# Substitutions in a minibinder against archaeal Csl4

The target was Csl4, a component of the RNA-degrading exosome complex, from a Nitrososphaeria archaeon. The site was a surface of strands and loops, mixing nonpolar patches with charged side chains and exposed backbone.

Target sequence: MSSPEPRKKLVLPGDRLCIIEEFIPKKGARALPTGDVVSTTIGCPEYDHKKHEVTVMPIKEVEKLNVGDIVLCEVQDAQEKLAGCSIIARNGRRLKNVWSGVIIRAPSTLTVGDLVIAKIIDELAGIYTLTINERGLGIALAFCDKCGSQLIRGRTGLYCTRCRKIYRKKVVPYYGNINKIADIFGLQSMSRTGEK

The starting design was an 82-residue minibinder that met this surface with two helices.

Starting sequence: SKEKILEKLFEKILKFFNEELKEAKEVLDKLYEKKIKKNEKDEDDKEQVYKDFQLSKKLAYKQYVNIVNYHLNVLKDLLFDN

Co-folded model of the target and the binder:
């Protein structure tokens, strides 16, 4: 018979853990306006009676992105200075889940399909806010907005050989170097891990 | 059946994340209203602010879908994967 005192209790998002006066919510928990503290993930609650804190330890390791992370993004929706993107890799590792981000205050218009190296600077309304306005950040691979051809790096900017158009975009030093991009983000060659 | 249990647990989780999405939309609406007031007299800025917040709402929904899918997969692992 399992002892009632040292038992693992699985909680779901929305399950009540305590009231705010009993424990302060930390990772995996959140206070509601009612004063109830609820779980925000599937996991096991841990109550720290010394600090008066409650944490929900997720039962499956969560791919959590943090402020300061350097990420690889694909532009999905482009505006003049803002672009919606899919975050597909973090420095050193491919992500198992696709997450949504928005690049703000872009120095030039991004094009759908562009691969961008960005930094997470905030999370707002559940969306990761990204910047490319720091050294080492920018476009890693870009495409012509008229014909879709991959842009090549020239002396004065990016160049579309088909349309003979020059683009002035903030790029990373290794622009167009697929192997370098893959190395940075742990995207191994398909010869070894052709699935995920 | 495990499939019926999955549906029940998923519906409970979905209810929670629907409320989270509603809160996210409310935050975006308030930011939109504040930004429009700040740019009240510039029609080009108003159009761009509108476009930016329509994109942000789309991204909030996409992120909600991502979060829900993650939790559905966790539930499947718990029920069908020993």
């Amino acid at each position: 018979m399992s002892s009632p005192e040292p038992r693992k209790k699985l909680v779901l998002p929305g399950d009540r853990l305590c009231i705010i006066e009993e424990f302060i919510p930390k990772k995996g928990a959140r206070a509601l306006p009612t004063g109830d503290v609820v779980s925000t993930t599937i996991g096991c609650p841990e109550y720290d009676h010394k600090k008066h804190e409650v944490t929900v330890m997720p039962i499956k390791e969560v791919e959590k992105l943090n402020v300061g992370d350097i990420v690889l993004c694909e532009v999905q929706d482009a505006q003049e200075k803002l672009a919606g993107c899919s975050i597909i890799a973090r420095n050193g590792r491919r992500l198992k889940n696709v997450w949504s981000g928005v690049i703000i205050r872009a120095p030039s218009t991004l094009t759908v399909g562009d691969l961008v190296i960005a930094k997470i600077i905030d999370e707002l309304a559940g969306i990761y806010t990204l910047t490319i306005n720091e050294r080492g950040l920018g476009i890693a691979l870009a495409f012509c907005d008229k014909c879709g051809s991959q842009l090549i790096r020239g002396r004065t900017g990016l160049y579309c050989t088909r349309c003979r158009k020059i683009y002035r975009k903030k790029v990373v030093p290794y622009y167009g170097n697929i192997n370098k991009i893959a190395d940075i983000f742990g995207l191994q060659s398909m010869s070894r891990t052709g699935e995920k | 059946s495990k499939e019926k249990i999955l549906e029940k647990l998923f519906e409970k989780i979905l209810k929670f994340f629907n409320e989270e999405l509603k809160e996210a939309k409310e935050v975006l609406d308030k930011l939109y209203e504040k930004k429009i007031k700040k740019n009240e007299k510039d029609e080009d800025d108003k159009e761009q602010v509108y476009k930016d917040f329509q994109l942000s709402k789309k991204l909030a929904y996409k992120q909600y879908v991502n979060i829900v899918n993650y939790h559905l997969n966790v539930l499947k692992d718990l029920l069908f994967d020993n």

All structures and binding effects were computed, so however believable, they remain unmeasured predictions. Each round was made on, and compared with, the best design so far, called the current lead. Substituted positions always refer to the binder.

## Round 1: Positions 63 and 74

Two substitutions were made in helix 2: Q to N at position 63 and V to I at position 74. Q63 had touched target W99 and S100 and hydrogen-bonded to the backbone of S100 and G126, while V74 had rested against target I42 and K60.

Predicted binding was stronger, and this design became the current lead. The shorter N63 kept the same hydrogen bonds, and I74 additionally reached target I59. Fuller nonpolar packing may have helped, but neighboring contacts also shifted, and neither substitution was tested alone.

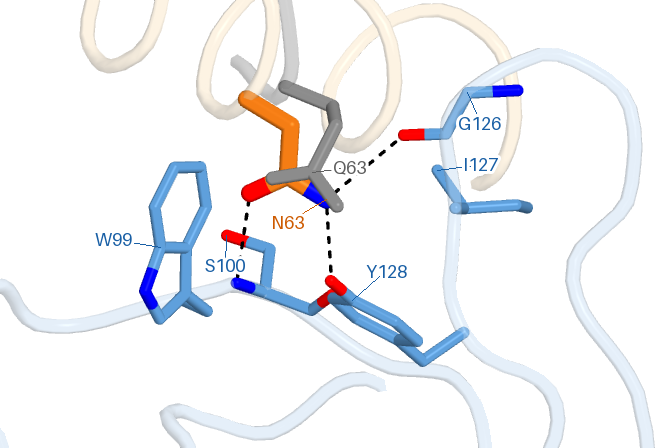
Q to N at position 63 near target W99, S100 and G126, with the old side chain gray, the new one orange and target residues blue. Throughout, dashed lines are the polar contacts of just the one model drawn; a bond that most other predictions lack is treated as absent in the text.

## Round 2: Positions 48 and 74

This round combined Q to T at position 48 with I to R at position 74. In the current lead, Q48 touched target E80, and I74 lay against target I42, I59 and K60.

Predicted binding was far weaker, and the binder could not be placed reliably. Arginine plausibly suited neither the isoleucines nor the positive K60, although T48 may have contributed.

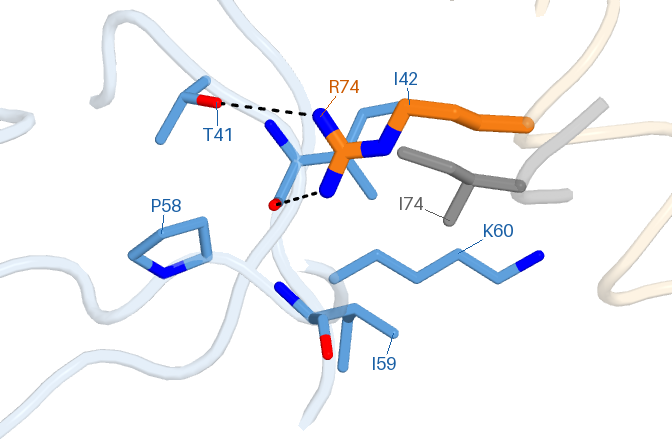
I to R at position 74, beside target I42, I59 and K60.

## Round 3: Position 66

The substitution was N to K at position 66, in helix 2. The asparagine had hydrogen-bonded to the backbone of target V98 and leaned on W99.

The change was predicted to weaken binding. K66 kept both interactions and added packing against V98, so the contacts did not explain the loss.

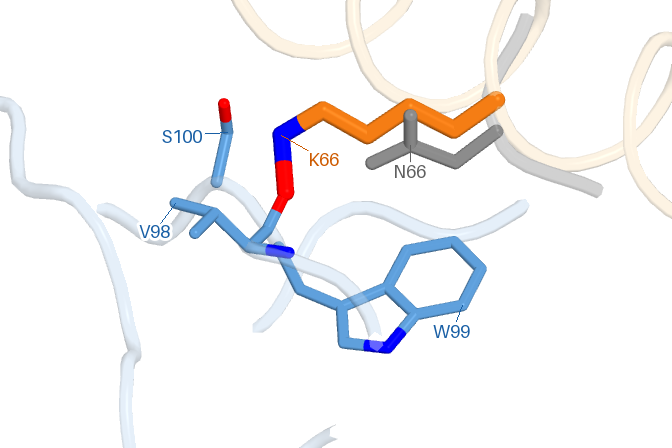
N to K at position 66, with target V98, W99 and S100.

## Round 4: Position 9

In helix 1, L to A at position 9 shortened a side chain that had rested on target L12.

Predicted binding was essentially unchanged, and the current lead was kept. A9 only grazed L12. Elsewhere, binder H71 gained target P13 and binder L78 lost target I59. The leucine at position 9 appeared dispensable.

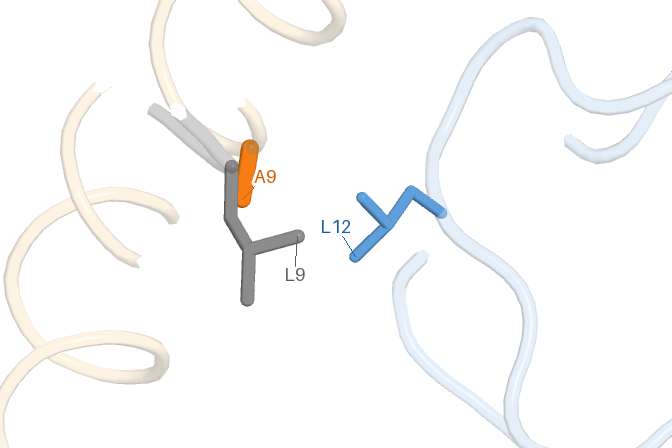
L to A at position 9, next to target L12.

## Round 5: Positions 60 and 63

A to I at position 60 was paired with N to H at position 63. A60 had only brushed target A125, G126 and I127. N63 had touched target W99 and S100 and hydrogen-bonded to the backbone of S100 and G126.

Together they were predicted to weaken binding greatly. I60 met I127, and H63 kept the G126 hydrogen bond but lost the one to S100. Binder L28 also parted from target A125, and binder N66 from W99. The bulkier pair may have crowded a close-fitting region.

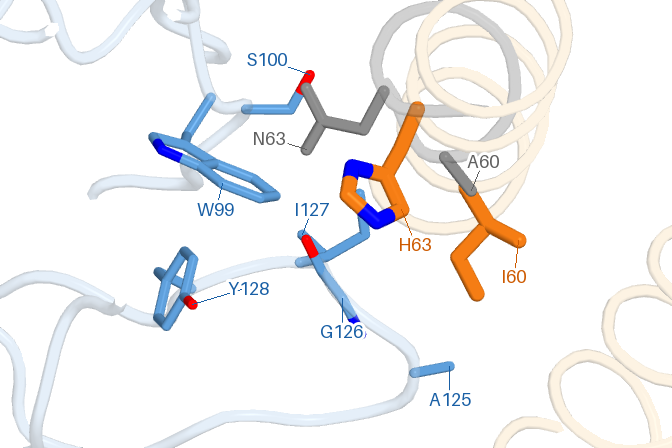
N to H at position 63 and A to I at position 60, near target W99, S100, G126 and I127.

## Round 6: Positions 20 and 55

The substitutions were E to W at position 20, in helix 1, and L to Q at position 55, in helix 2. E20 had formed a salt bridge with target R30, and L55 had lain against target D77 and G84.

Predicted binding was much weaker, with no dependable bound arrangement. Losing the charge pair, adding a large ring or making position 55 polar could each have been responsible.

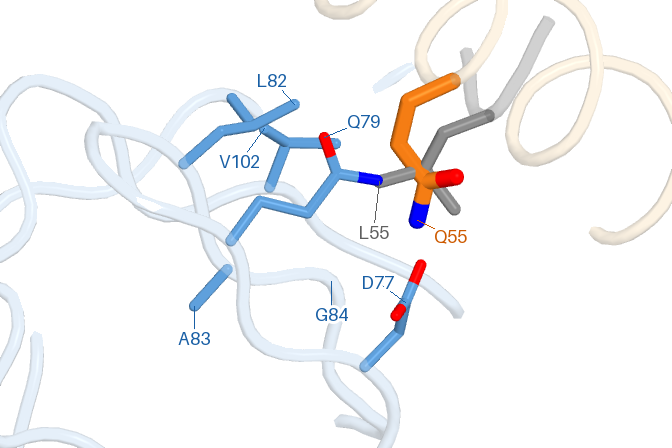
L to Q at position 55, among target D77, Q79, L82 and G84.

## Round 7: Positions 66 and 74

N to D at position 66 accompanied I to M at position 74. N66 had engaged the target's V98 backbone and W99, and I74 had contacted target I42, I59 and K60.

The pair was predicted to weaken binding sharply, and the complex could not be modelled with confidence. Aspartate lacks asparagine's side-chain hydrogen-bond donor, and flexible methionine may have fitted less well than branched isoleucine. Their effects could not be separated.

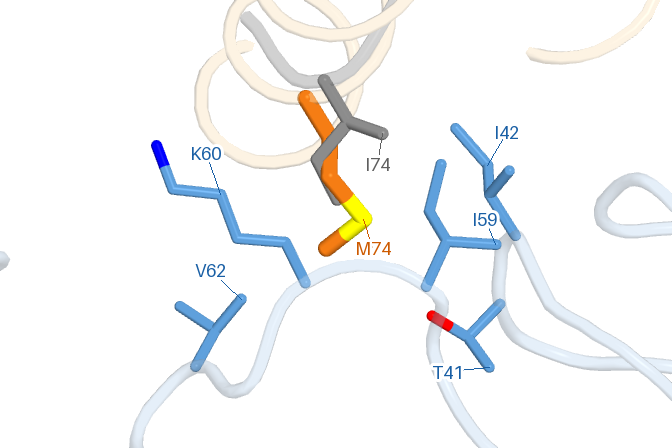
I to M at position 74, near target I42, I59 and K60.

## Round 8: Position 55

L to Y at position 55 placed an aromatic ring where leucine had touched target D77 and G84.

Predicted binding was weaker. Y55 kept the same partners, while binder Q48 lost contact with target E80. This spot may prefer a moderately sized aliphatic side chain, which would also fit the glutamine result in round 6.

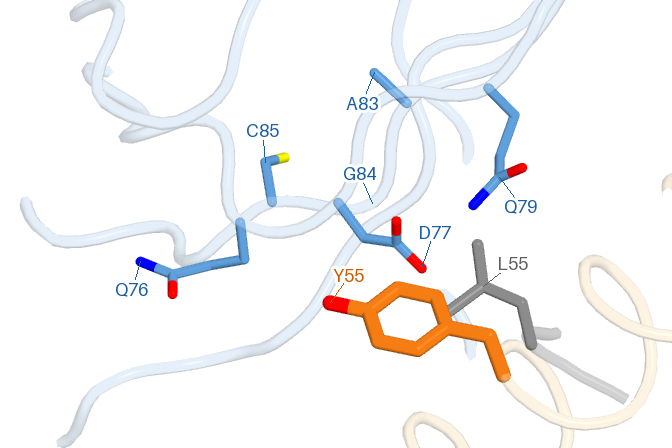
L to Y at position 55, beside target D77, Q79 and G84.

## Round 9: Position 23

E to N at position 23 neutralized a helix 1 residue that had formed a salt bridge with target R30.

The substitution left predicted binding about the same and was not adopted. N23 had no lasting target contact. Binder E20 still paired with R30, and binder K58 regained a salt bridge with target D77, either of which may have cushioned the loss.

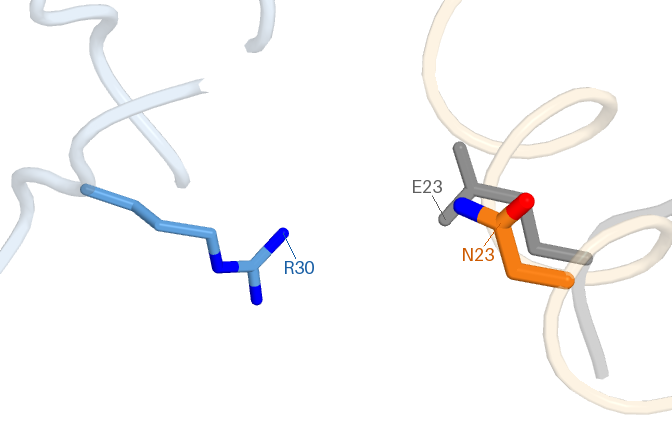
E to N at position 23, with target R30.

## Round 10: Position 75

The substitution was L to Y at position 75, late in helix 2, where leucine had sat against target I42.

Predicted binding was far weaker, and no trustworthy placement emerged. Binder I13, H71 and I74 had also gathered around I42, so there was probably little room for a rigid ring with a polar tip.

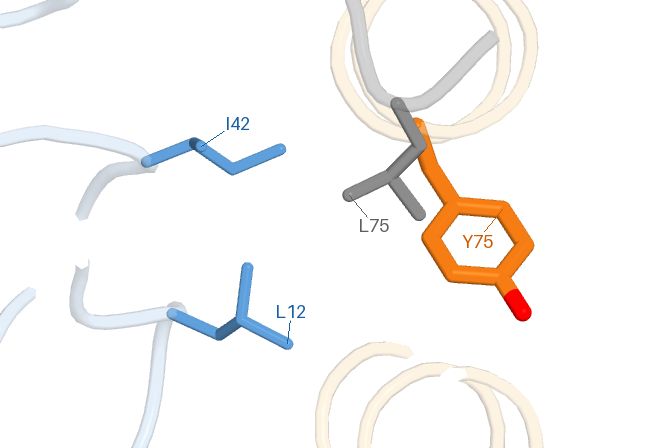
L to Y at position 75, near target L12 and I42.

## Round 11: Position 56

In helix 2, S to L at position 56 replaced a small polar residue that had scarcely reached target I127.

This was predicted to strengthen binding, and the design became the current lead. L56 nestled against target V102 and I127 with no other contact changes. It probably filled an underused nonpolar space beside binder L59.

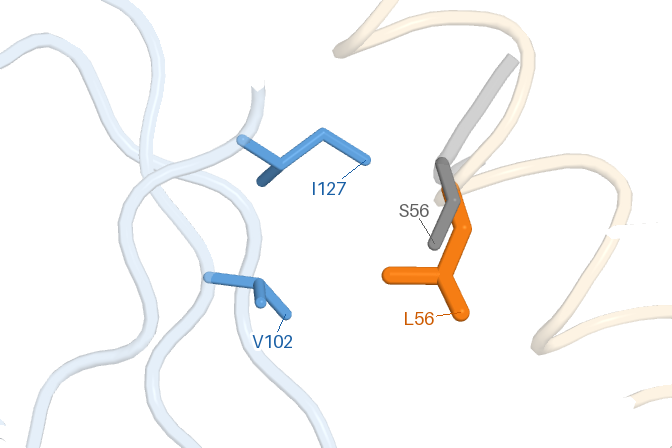
S to L at position 56, with target V102 and I127.

## Round 12: Positions 17 and 66

This round joined F to L at position 17 with N to E at position 66. F17, in helix 1, had touched target P13, and N66 had engaged the target's V98 backbone and W99.

Predicted binding hardly moved, so the current lead stayed. L17 lost steady contact with the target, whereas E66 kept the earlier interactions and added a hydrogen bond to target N97. The effects may have cancelled, or both may have been small.

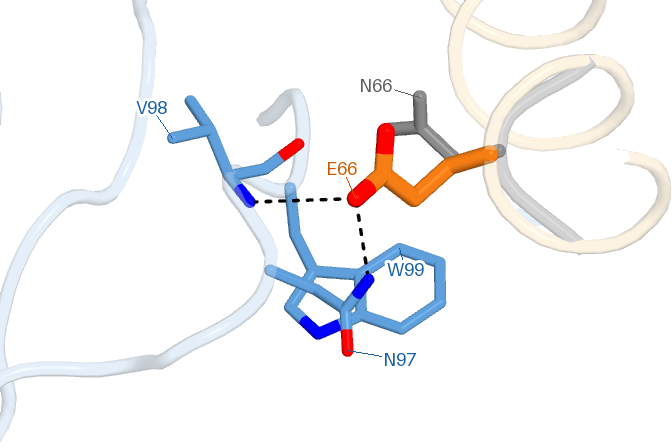
N to E at position 66, beside target N97, V98 and W99.

## Round 13: Positions 19 and 70

E to M at position 19 was combined with Y to I at position 70. E19, in helix 1, had made no consistent target contact. Y70, in helix 2, had touched target V62 and hydrogen-bonded to the backbone of K60 and E61.

Predicted binding was stronger, making this the current lead. M19 reached target L32, I70 settled against target V62, N97 and W99, and binder F16 gained contact with target R30. The added packing apparently outweighed the lost hydrogen bonds, though neither substitution could be credited individually.

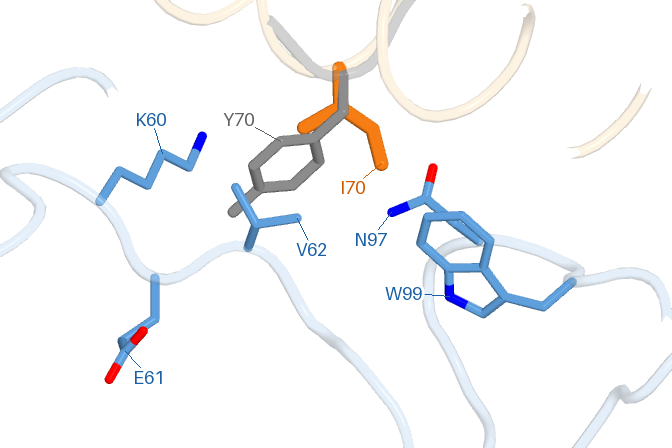
Y to I at position 70, among target K60, E61, V62, N97 and W99.

## Round 14: Positions 59 and 66

The substitutions were L to P at position 59 and N to G at position 66. L59 had covered target G84, S100, V102 and I127, and N66 had engaged the target's V98 backbone and W99.

They were predicted to weaken binding. P59 no longer reached G84, G66 lost the hydrogen bond and only skimmed W99, and binder K58 lost its salt bridge with target D77. Proline and glycine both tend to destabilize helices, which may have added to the cost.

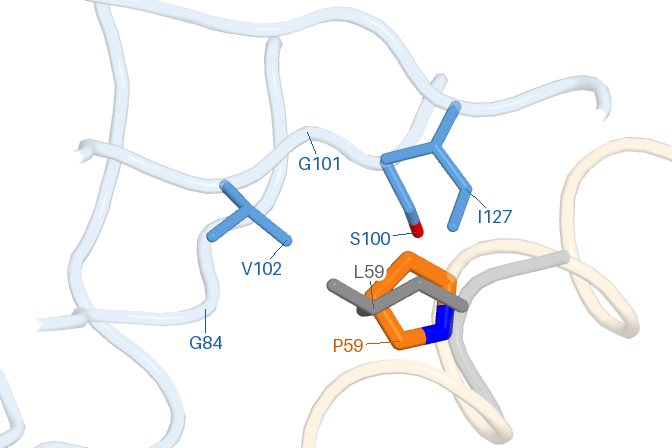
L to P at position 59, near target G84, S100, V102 and I127.

## Round 15: Positions 34 and 66

K to R at position 34 was made alongside N to K at position 66. K34, in helix 1, had no persistent target partner, while N66 had engaged the target's V98 backbone and W99.

Predicted binding showed no clear change, and neither substitution was kept. R34 likewise found no partner, and K66 repeated its round 3 contacts. Those contacts did not explain why the earlier penalty disappeared, though the surrounding sequence now differed.

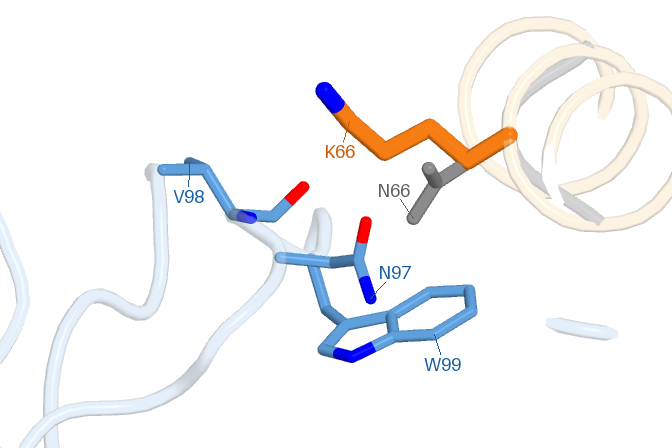
N to K at position 66, with target N97, V98 and W99.

## The final design

The best design came from round 13 and carried M19, L56, N63, I70 and I74. Its interface was modelled with confidence, and its predicted binding was far stronger than that of the starting design.

Final sequence: SKEKILEKLFEKILKFFNMELKEAKEVLDKLYEKKIKKNEKDEDDKEQVYKDFQLLKKLAYKNYVNIVNIHLNILKDLLFDN

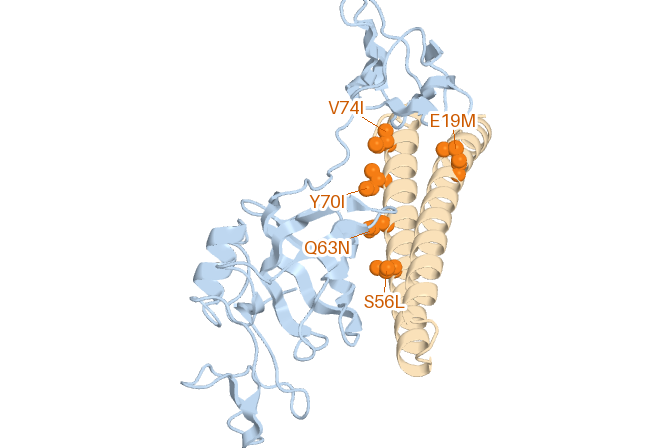
The final complex, with the target pale blue, the binder pale orange and side chains that differ from the start as orange spheres.

## What the predictions favored

The predictions favored aliphatic side chains along helix 2. Binder L56 and L59 covered target V102 and I127, with L56 the only gain traced to a single substitution. Binder I74 and L75 met the patch around target I42, and I70 met target V62 and W99. Between these patches, compact N63 hydrogen-bonded to the target backbone next to a small A60. Position 66 kept asparagine, but accepted glutamate or lysine in some combinations.

On helix 1, I13 and F16 covered the loop around target P13, M19 reached target L32, and E20 paired with target R30. Binder L9 and E23 appeared individually dispensable.

The predictions disfavored tyrosine at positions 55 and 75. Evidence from paired substitutions also argued, less directly, against added bulk at 60 and 63, arginine or methionine at 74, W20 with Q55, aspartate at 66, and proline or glycine within helix 2.